The target is a NUDIX hydrolase from Bacillaceae.

Target sequence: MVAGATVLCINERKELLLQYRSDADIWGLPGGVMEYGESLEETAARELHEETGLLAGELQFIRILSGPEECHTYPNGDQIFGVTVVYLARRIMGTPKVTGESRELRYFSLDDLPSPLVTKARRIINELSPGSI

Starting nanobody (VHH), numbered sequentially along the chain: QVQLQESGGGLEQPGGSLRLSCATSGVLSSFNAIGWYRQAPGKQRELVATFGRRDRTVYADFVEGRFTISRDNAKNTVYLQMNGLRPEDTAVYYCHAYKYDYVLRPFDNYWGQGTQVTVSS

The two are predicted to dock like this:
């Protein structure tokens, strides 16, 4: 069982930060796996900082993703079931900085999302309540 | 409460160097991030350099390799070595610490009072 966090980083114009991963040629959300000794809020903040250089003045719990769709099978046949907590980050401090694993970081209007977009990210975004952001 | 005290600012010539220090009342490893921001007159506060967890560092693009963030865990002090100073580096430089607050959620943000860096034109 693996726990992780995904971050919806929203600017003052209500645009969502997405990252284009060079190794997968696809847009996705910042996030990653919880490390030993972390809370999930700390995982979210760490991954946001490592992947984009940003810190968030606020983190708000949005939802938990779990169940069959959170299963990942590695090439050796090992299966990992995950739990992902989705956070909304606001009052962003800093300017997005491209990491070695990303070709681009960009803010998008929620009405004009890019393609291709990771399925999990599209699901999270499509299921957002209009009032939550 | 975490207290932050900056020092090392001053007046310099273009191309000169300064070393800023930020002494903290907290243990450096307890922070989720710590580093430096600056604010020039009439501008928004902007990132200069930060340490995150696991010694991950982020520098703003305008740094262009001229500044180096470092730390001394035994002294609970973070440094910003500023070389190749330019007039556009003139600003108040603030130390910033970012710490998970187990009780209050979310993170706390701590700021020093700032130290003035002035680079003559």

All structures and binding effects described here are computed predictions, and none comes from a measurement.

With Y98V in place in the binder's CDR3, predicted binding is far weaker than for the starting design. Y98 lies against target A45 and L55 and hydrogen-bonds to the backbone of target A56, whereas the valine variant cannot be placed reliably. Valine is short and has no hydroxyl, so it probably loses both the nonpolar cover and the polar anchor. The starting design remains the current lead.

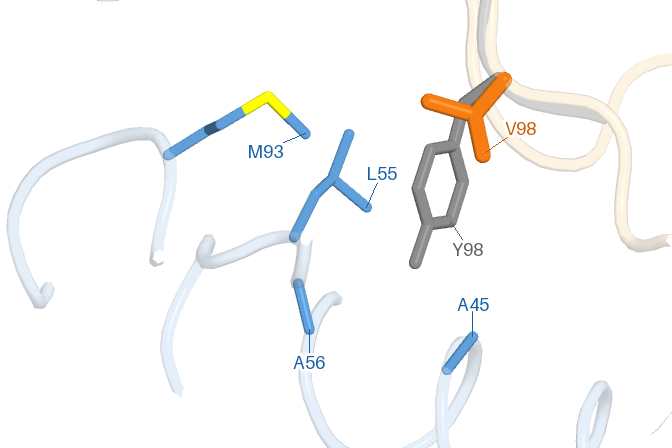
Y98V near target A45, L55, A56 and M93, with the variant laid onto the earlier design's pose, the old side chain in gray, the new one in orange and target residues in blue. The close-ups each come from a single predicted structure, whose polar contacts are dashed; the text follows the consensus of the predictions, so the two can differ.

Against the target, the form combining A33F in CDR1 with Y100I and P106V in CDR3 is predicted to perform better than the current lead. A33 has no stable contact, while F33 covers target A45, R46, H49 and L55. I100 rests against target E41 and E42, as the tyrosine did. P106 only grazes target G57, whereas V106 meets target E58. The added nonpolar contact plausibly helps, but no single mutation can be credited. All three are carried forward.

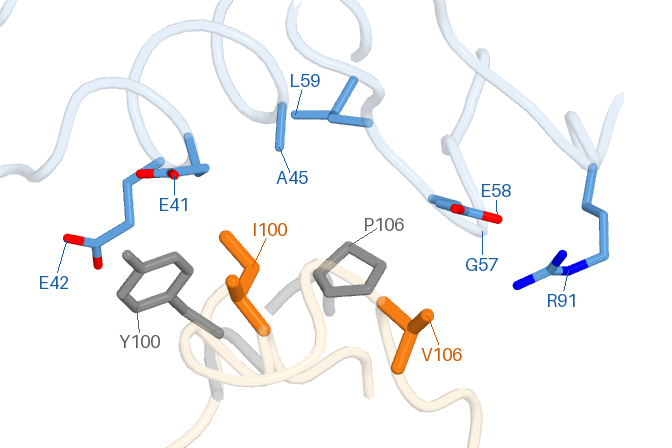
Y100I and P106V with target E41, E42, A45, G57, E58, L59 and R91.

In this model, I100P appears to leave the binder better at binding the target. Proline gives up the isoleucine's contact with target E41 and only brushes E42. Elsewhere, binder Y98 gains contact with target A45 but loses its packing against A56, and binder F107 reaches target E42. Binder F33 leaves target A45, and binder R53 loses a salt bridge to target E42. These exchanges do not explain the gain, although proline may favorably restrict CDR3. This variant becomes the current lead.

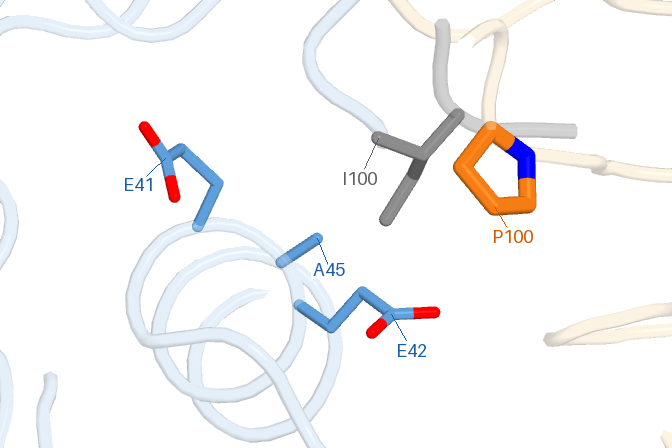
I100P with target E41, E42 and A45.

With R105D in CDR3, binding is expected to be far weaker than for the current lead. R105 forms a salt bridge with target E41, and the aspartate variant has no dependable bound position. Reversing the charge probably turns attraction to this acidic helix into repulsion. R105 stays.

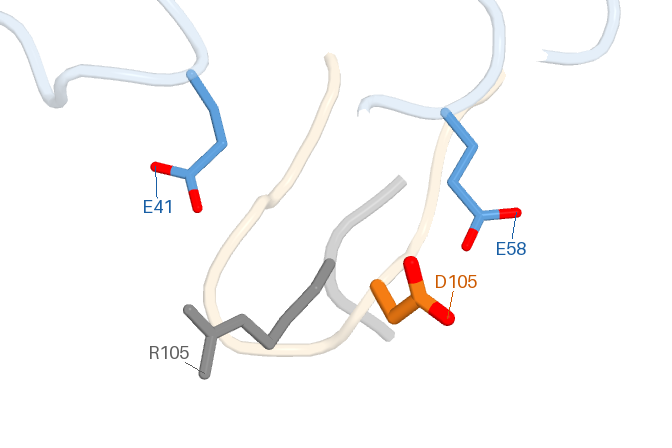
R105D near target E41 and E58, with the variant laid onto the earlier design's pose.

The F33R form performs far worse than the current lead in the prediction. The F33 ring sits against target R46, H49 and L55, and with arginine the binding mode becomes uncertain. A flexible cation is likely a poor substitute beside a leucine and another arginine, even on a largely acidic surface. F33 is kept.

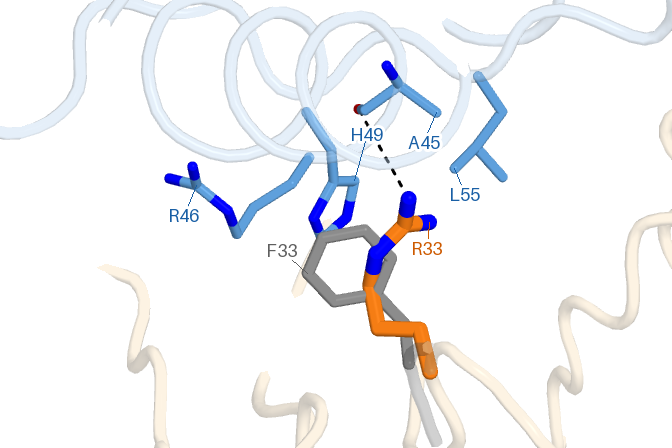
F33R with target A45, R46, H49 and L55.

In this model, N32S in CDR1 appears to leave the binder worse at binding the target. N32 hydrogen-bonds to target E42, which the shorter serine hardly reaches. Binder R53 regains its salt bridge to that glutamate and binder Y98 settles against target A56, but these contacts apparently do not compensate. N32 is retained.

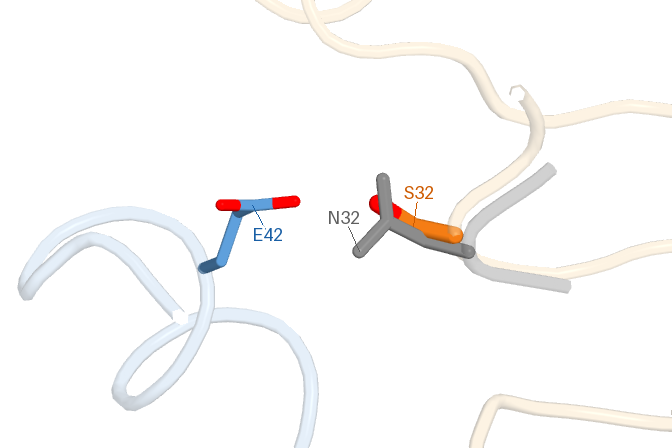
N32S with target E42.

With Y102F in CDR3, modelled binding is weaker than for the current lead. Y102 both lies against target E42 and hydrogen-bonds to it, and phenylalanine preserves only the packing. The bond from binder N32 to target E42 also disappears, while binder Y98 gains contact with target A56. The hydroxyl seems to support the polar network around the glutamate, and Y102 stays.

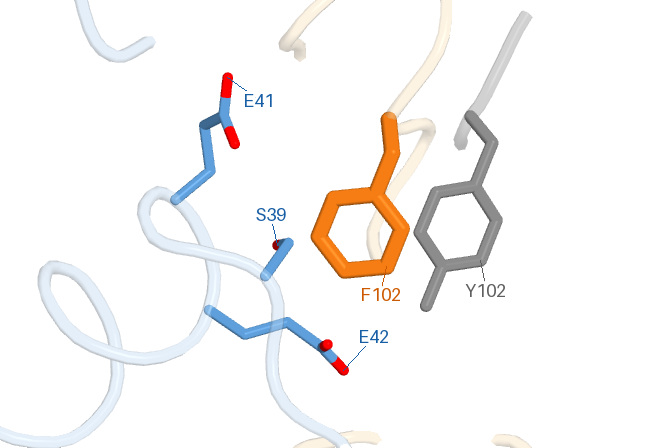
Y102F with target S39, E41 and E42.

Against the target, the N32D form is predicted to perform far worse than the current lead. The N32 amide donates a hydrogen bond to target E42, and the aspartate variant yields no trustworthy complex. Aspartate is similar in size, but it lacks the donor and brings a like charge to the glutamate. That repulsion may be why it costs more than serine does. The current lead is unchanged.

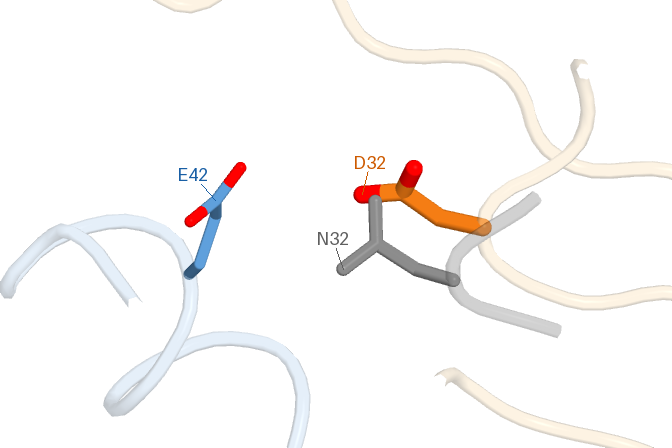
N32D with target E42.

R53M in CDR2 appears, in this model, to leave the binder worse at binding. R53 makes only glancing contact with target E42 in the current lead, and methionine lies against target E38 instead. Binder F33 loses contact with target R46, binder Y37 with target M93, and binder L47 with target H49. Those losses may contribute, as may the removal of a positive charge near the glutamates. R53 is kept.

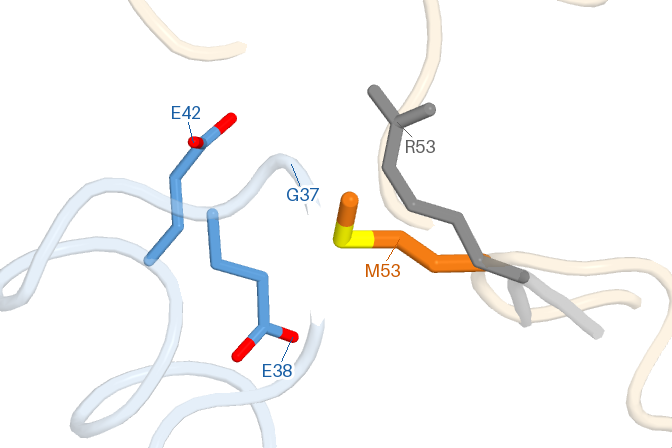
R53M with target G37, E38 and E42.

With R56D in CDR2 and both Y98Q and F107Y in CDR3, predicted binding is far weaker than for the current lead. R56 forms salt bridges with target E35 and E50, despite the like charge of nearby target R46. Y98 covers target A45 and L55 and bonds to the A56 backbone. F107 contacts target E41, E42, A45, G57 and L59, with a backbone-to-backbone hydrogen bond to G57. The variant has no reliable placement. Charge reversal, the lost ring and the added hydroxyl could each be responsible, and their effects cannot be separated. None is carried forward.

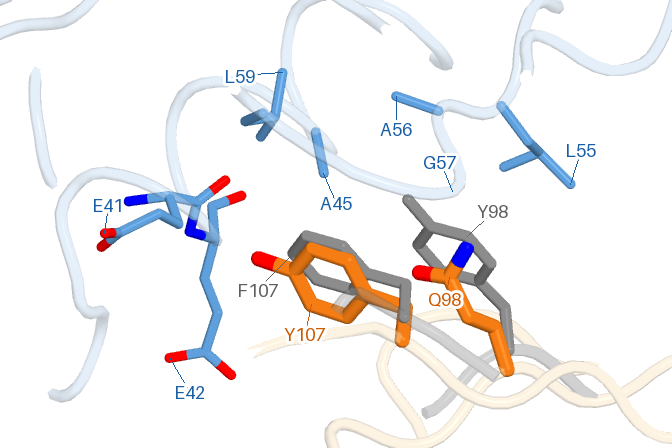
F107Y and Y98Q near target E41, E42, A45, L55, A56, G57 and L59, with the variant laid onto the earlier design's pose.

The N109D form, altered in CDR3, is expected to perform worse than the current lead. N109 skims target L55 and M93, whereas aspartate lies against M93 and the binder shifts. Binder F33, L47 and Y98 gain contact with target A45, G53 and M93, respectively. However, binder N32 loses its bond to target E42, F33 leaves target R46, and binder Y37 leaves target M93. A charge beside these nonpolar residues may favor the less effective arrangement. N109 stays.

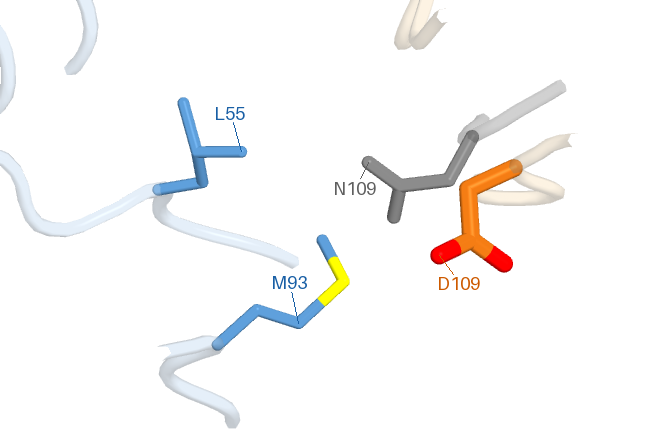
N109D with target L55 and M93.

In this model, T50Q in CDR2 appears to leave the binder better at binding the target. Both residues touch and hydrogen-bond to target H49. Binder R53 gains contact with target E38 and binder H96 with target L55, while binder L47 and V58 leave target H49 and binder Y37 leaves target M93. The longer glutamine may offer better bonding geometry, though the contacts alone do not show why it is preferred. This variant becomes the current lead.

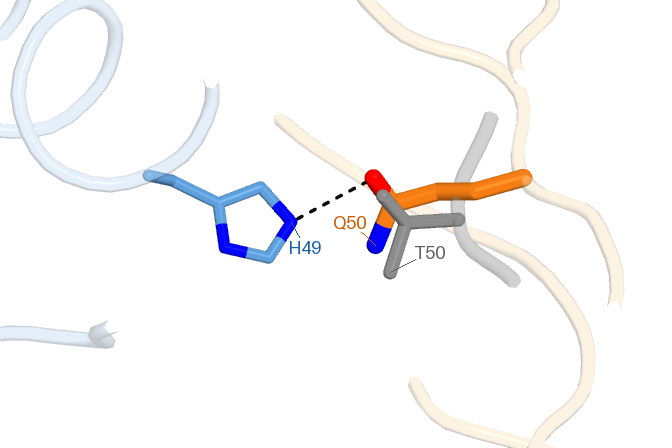
T50Q with target H49.

With P100Y, which restores the starting residue, computed binding is stronger than for the current lead. Proline contacts only target E42, whereas tyrosine spans E41 and E42. Binder F107 gains contact with target A56, while the new contacts of binder R53 and H96 are lost. Broader coverage cannot be the whole explanation, because isoleucine also spanned both glutamates and proline improved on it. The aromatic ring itself, or the setting created by the other mutations, may matter. Y100 is carried forward.

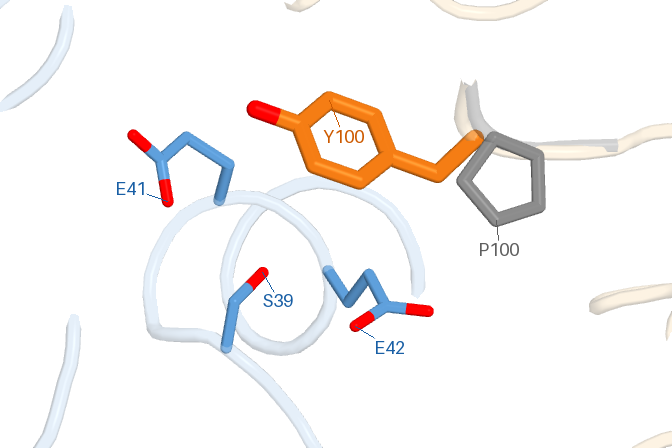
P100Y with target S39, E41 and E42.

Against the target, the R54G form is predicted to perform on a par with the current lead. R54, in CDR2, only grazes target Y36, and glycine makes no lasting contact. This arginine seems too peripheral for its charge to count for much. The mutation is not adopted.

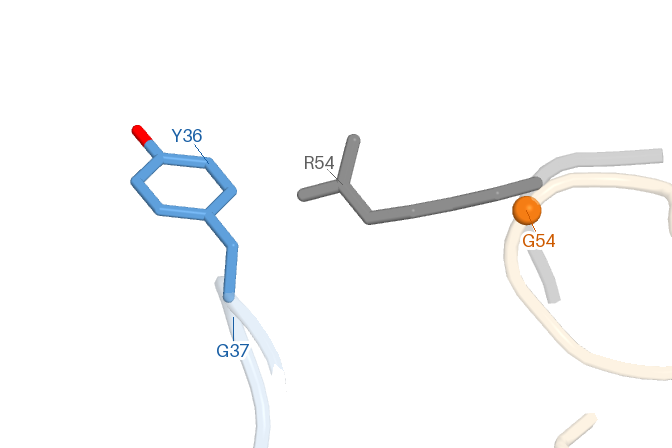
R54G with target Y36 and G37.

In this model, R53D appears to leave the binder far worse at binding the target. In the current lead, R53 hydrogen-bonds to the backbone of target G37 and forms a salt bridge with target E42. The variant binds in a different pose, where D53 hydrogen-bonds to target S115 and the L117 backbone, lies against P116 and L117, and pairs with target R122. These contacts belong to another site and probably reflect repulsion from the original acidic patch. The neutral methionine's smaller penalty fits that reading. R53 is retained.

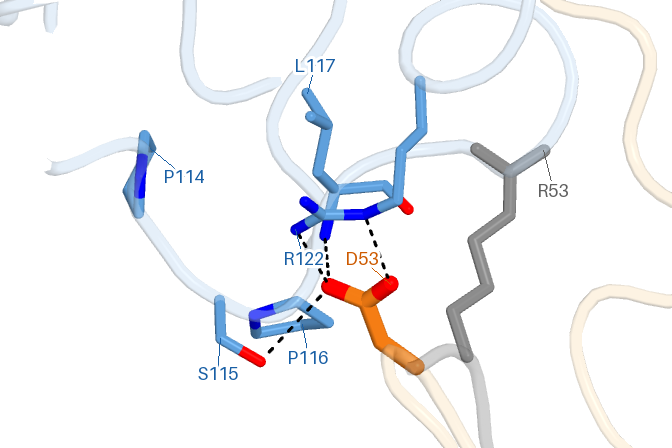
R53D with target P114, S115, P116, L117 and R122, with the old binder laid onto the new pose.

With L104S in CDR3, predicted binding is about the same as for the current lead. Neither residue makes a persistent contact with the target, which probably explains the tolerance. Binder F107 loses its contact with target A56 at no evident cost. L104 stays.

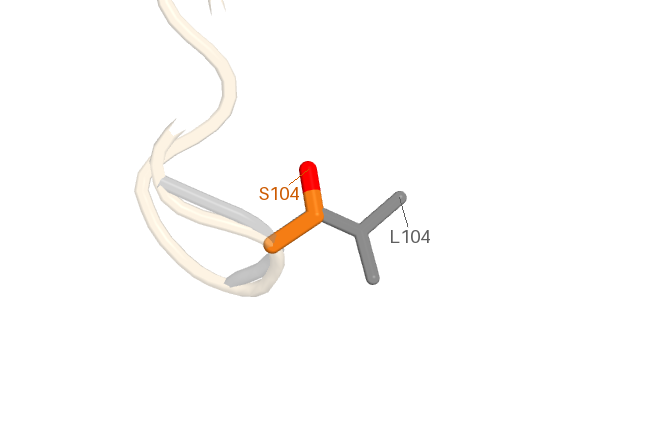
L104S, with no target residue close enough to be drawn.

The best design overall carries A33F, T50Q and P106V, with position 100 returned to tyrosine. It is predicted to bind far better than the starting design, and its interface is modelled with confidence.

Final sequence: QVQLQESGGGLEQPGGSLRLSCATSGVLSSFNFIGWYRQAPGKQRELVAQFGRRDRTVYADFVEGRFTISRDNAKNTVYLQMNGLRPEDTAVYYCHAYKYDYVLRVFDNYWGQGTQVTVSS

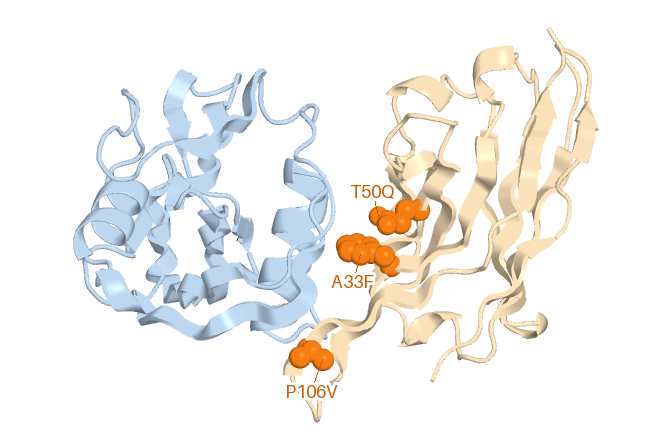
The whole final complex, with the target in pale blue, the binder in pale orange and the side chains that differ from the start as orange spheres.

The predictions favor a binder that meets the target's acidic helix with positive charges and hydrogen-bond donors. Target E41 pairs with binder R105, and target E42 with the amide of binder N32, the hydroxyl of Y102 and the charge of R53. Tyrosine is the preferred residue at binder position 100, lying across both glutamates. Binder R56 bridges to target E35 and E50, although its contribution is not isolated.

Beside these polar contacts, the predictions favor aromatic rings over the patch around target A45 and L55, supplied by binder F33 and Y98, with glutamine at binder position 50 bonding to target H49. Binder F107 and V106 extend the interface along target A56 to L59, but neither is tested alone. At the edge, neutral N109 is preferred to aspartate and joins binder W111 against target M93. Binder positions 54 and 104 tolerate the small residues tried.

The changes to avoid, according to the predictions, are acidic residues at binder positions 32, 53, 105 and 109, arginine at 33, a small aliphatic residue at 98, and the shortening or removal of the donors that face target E42.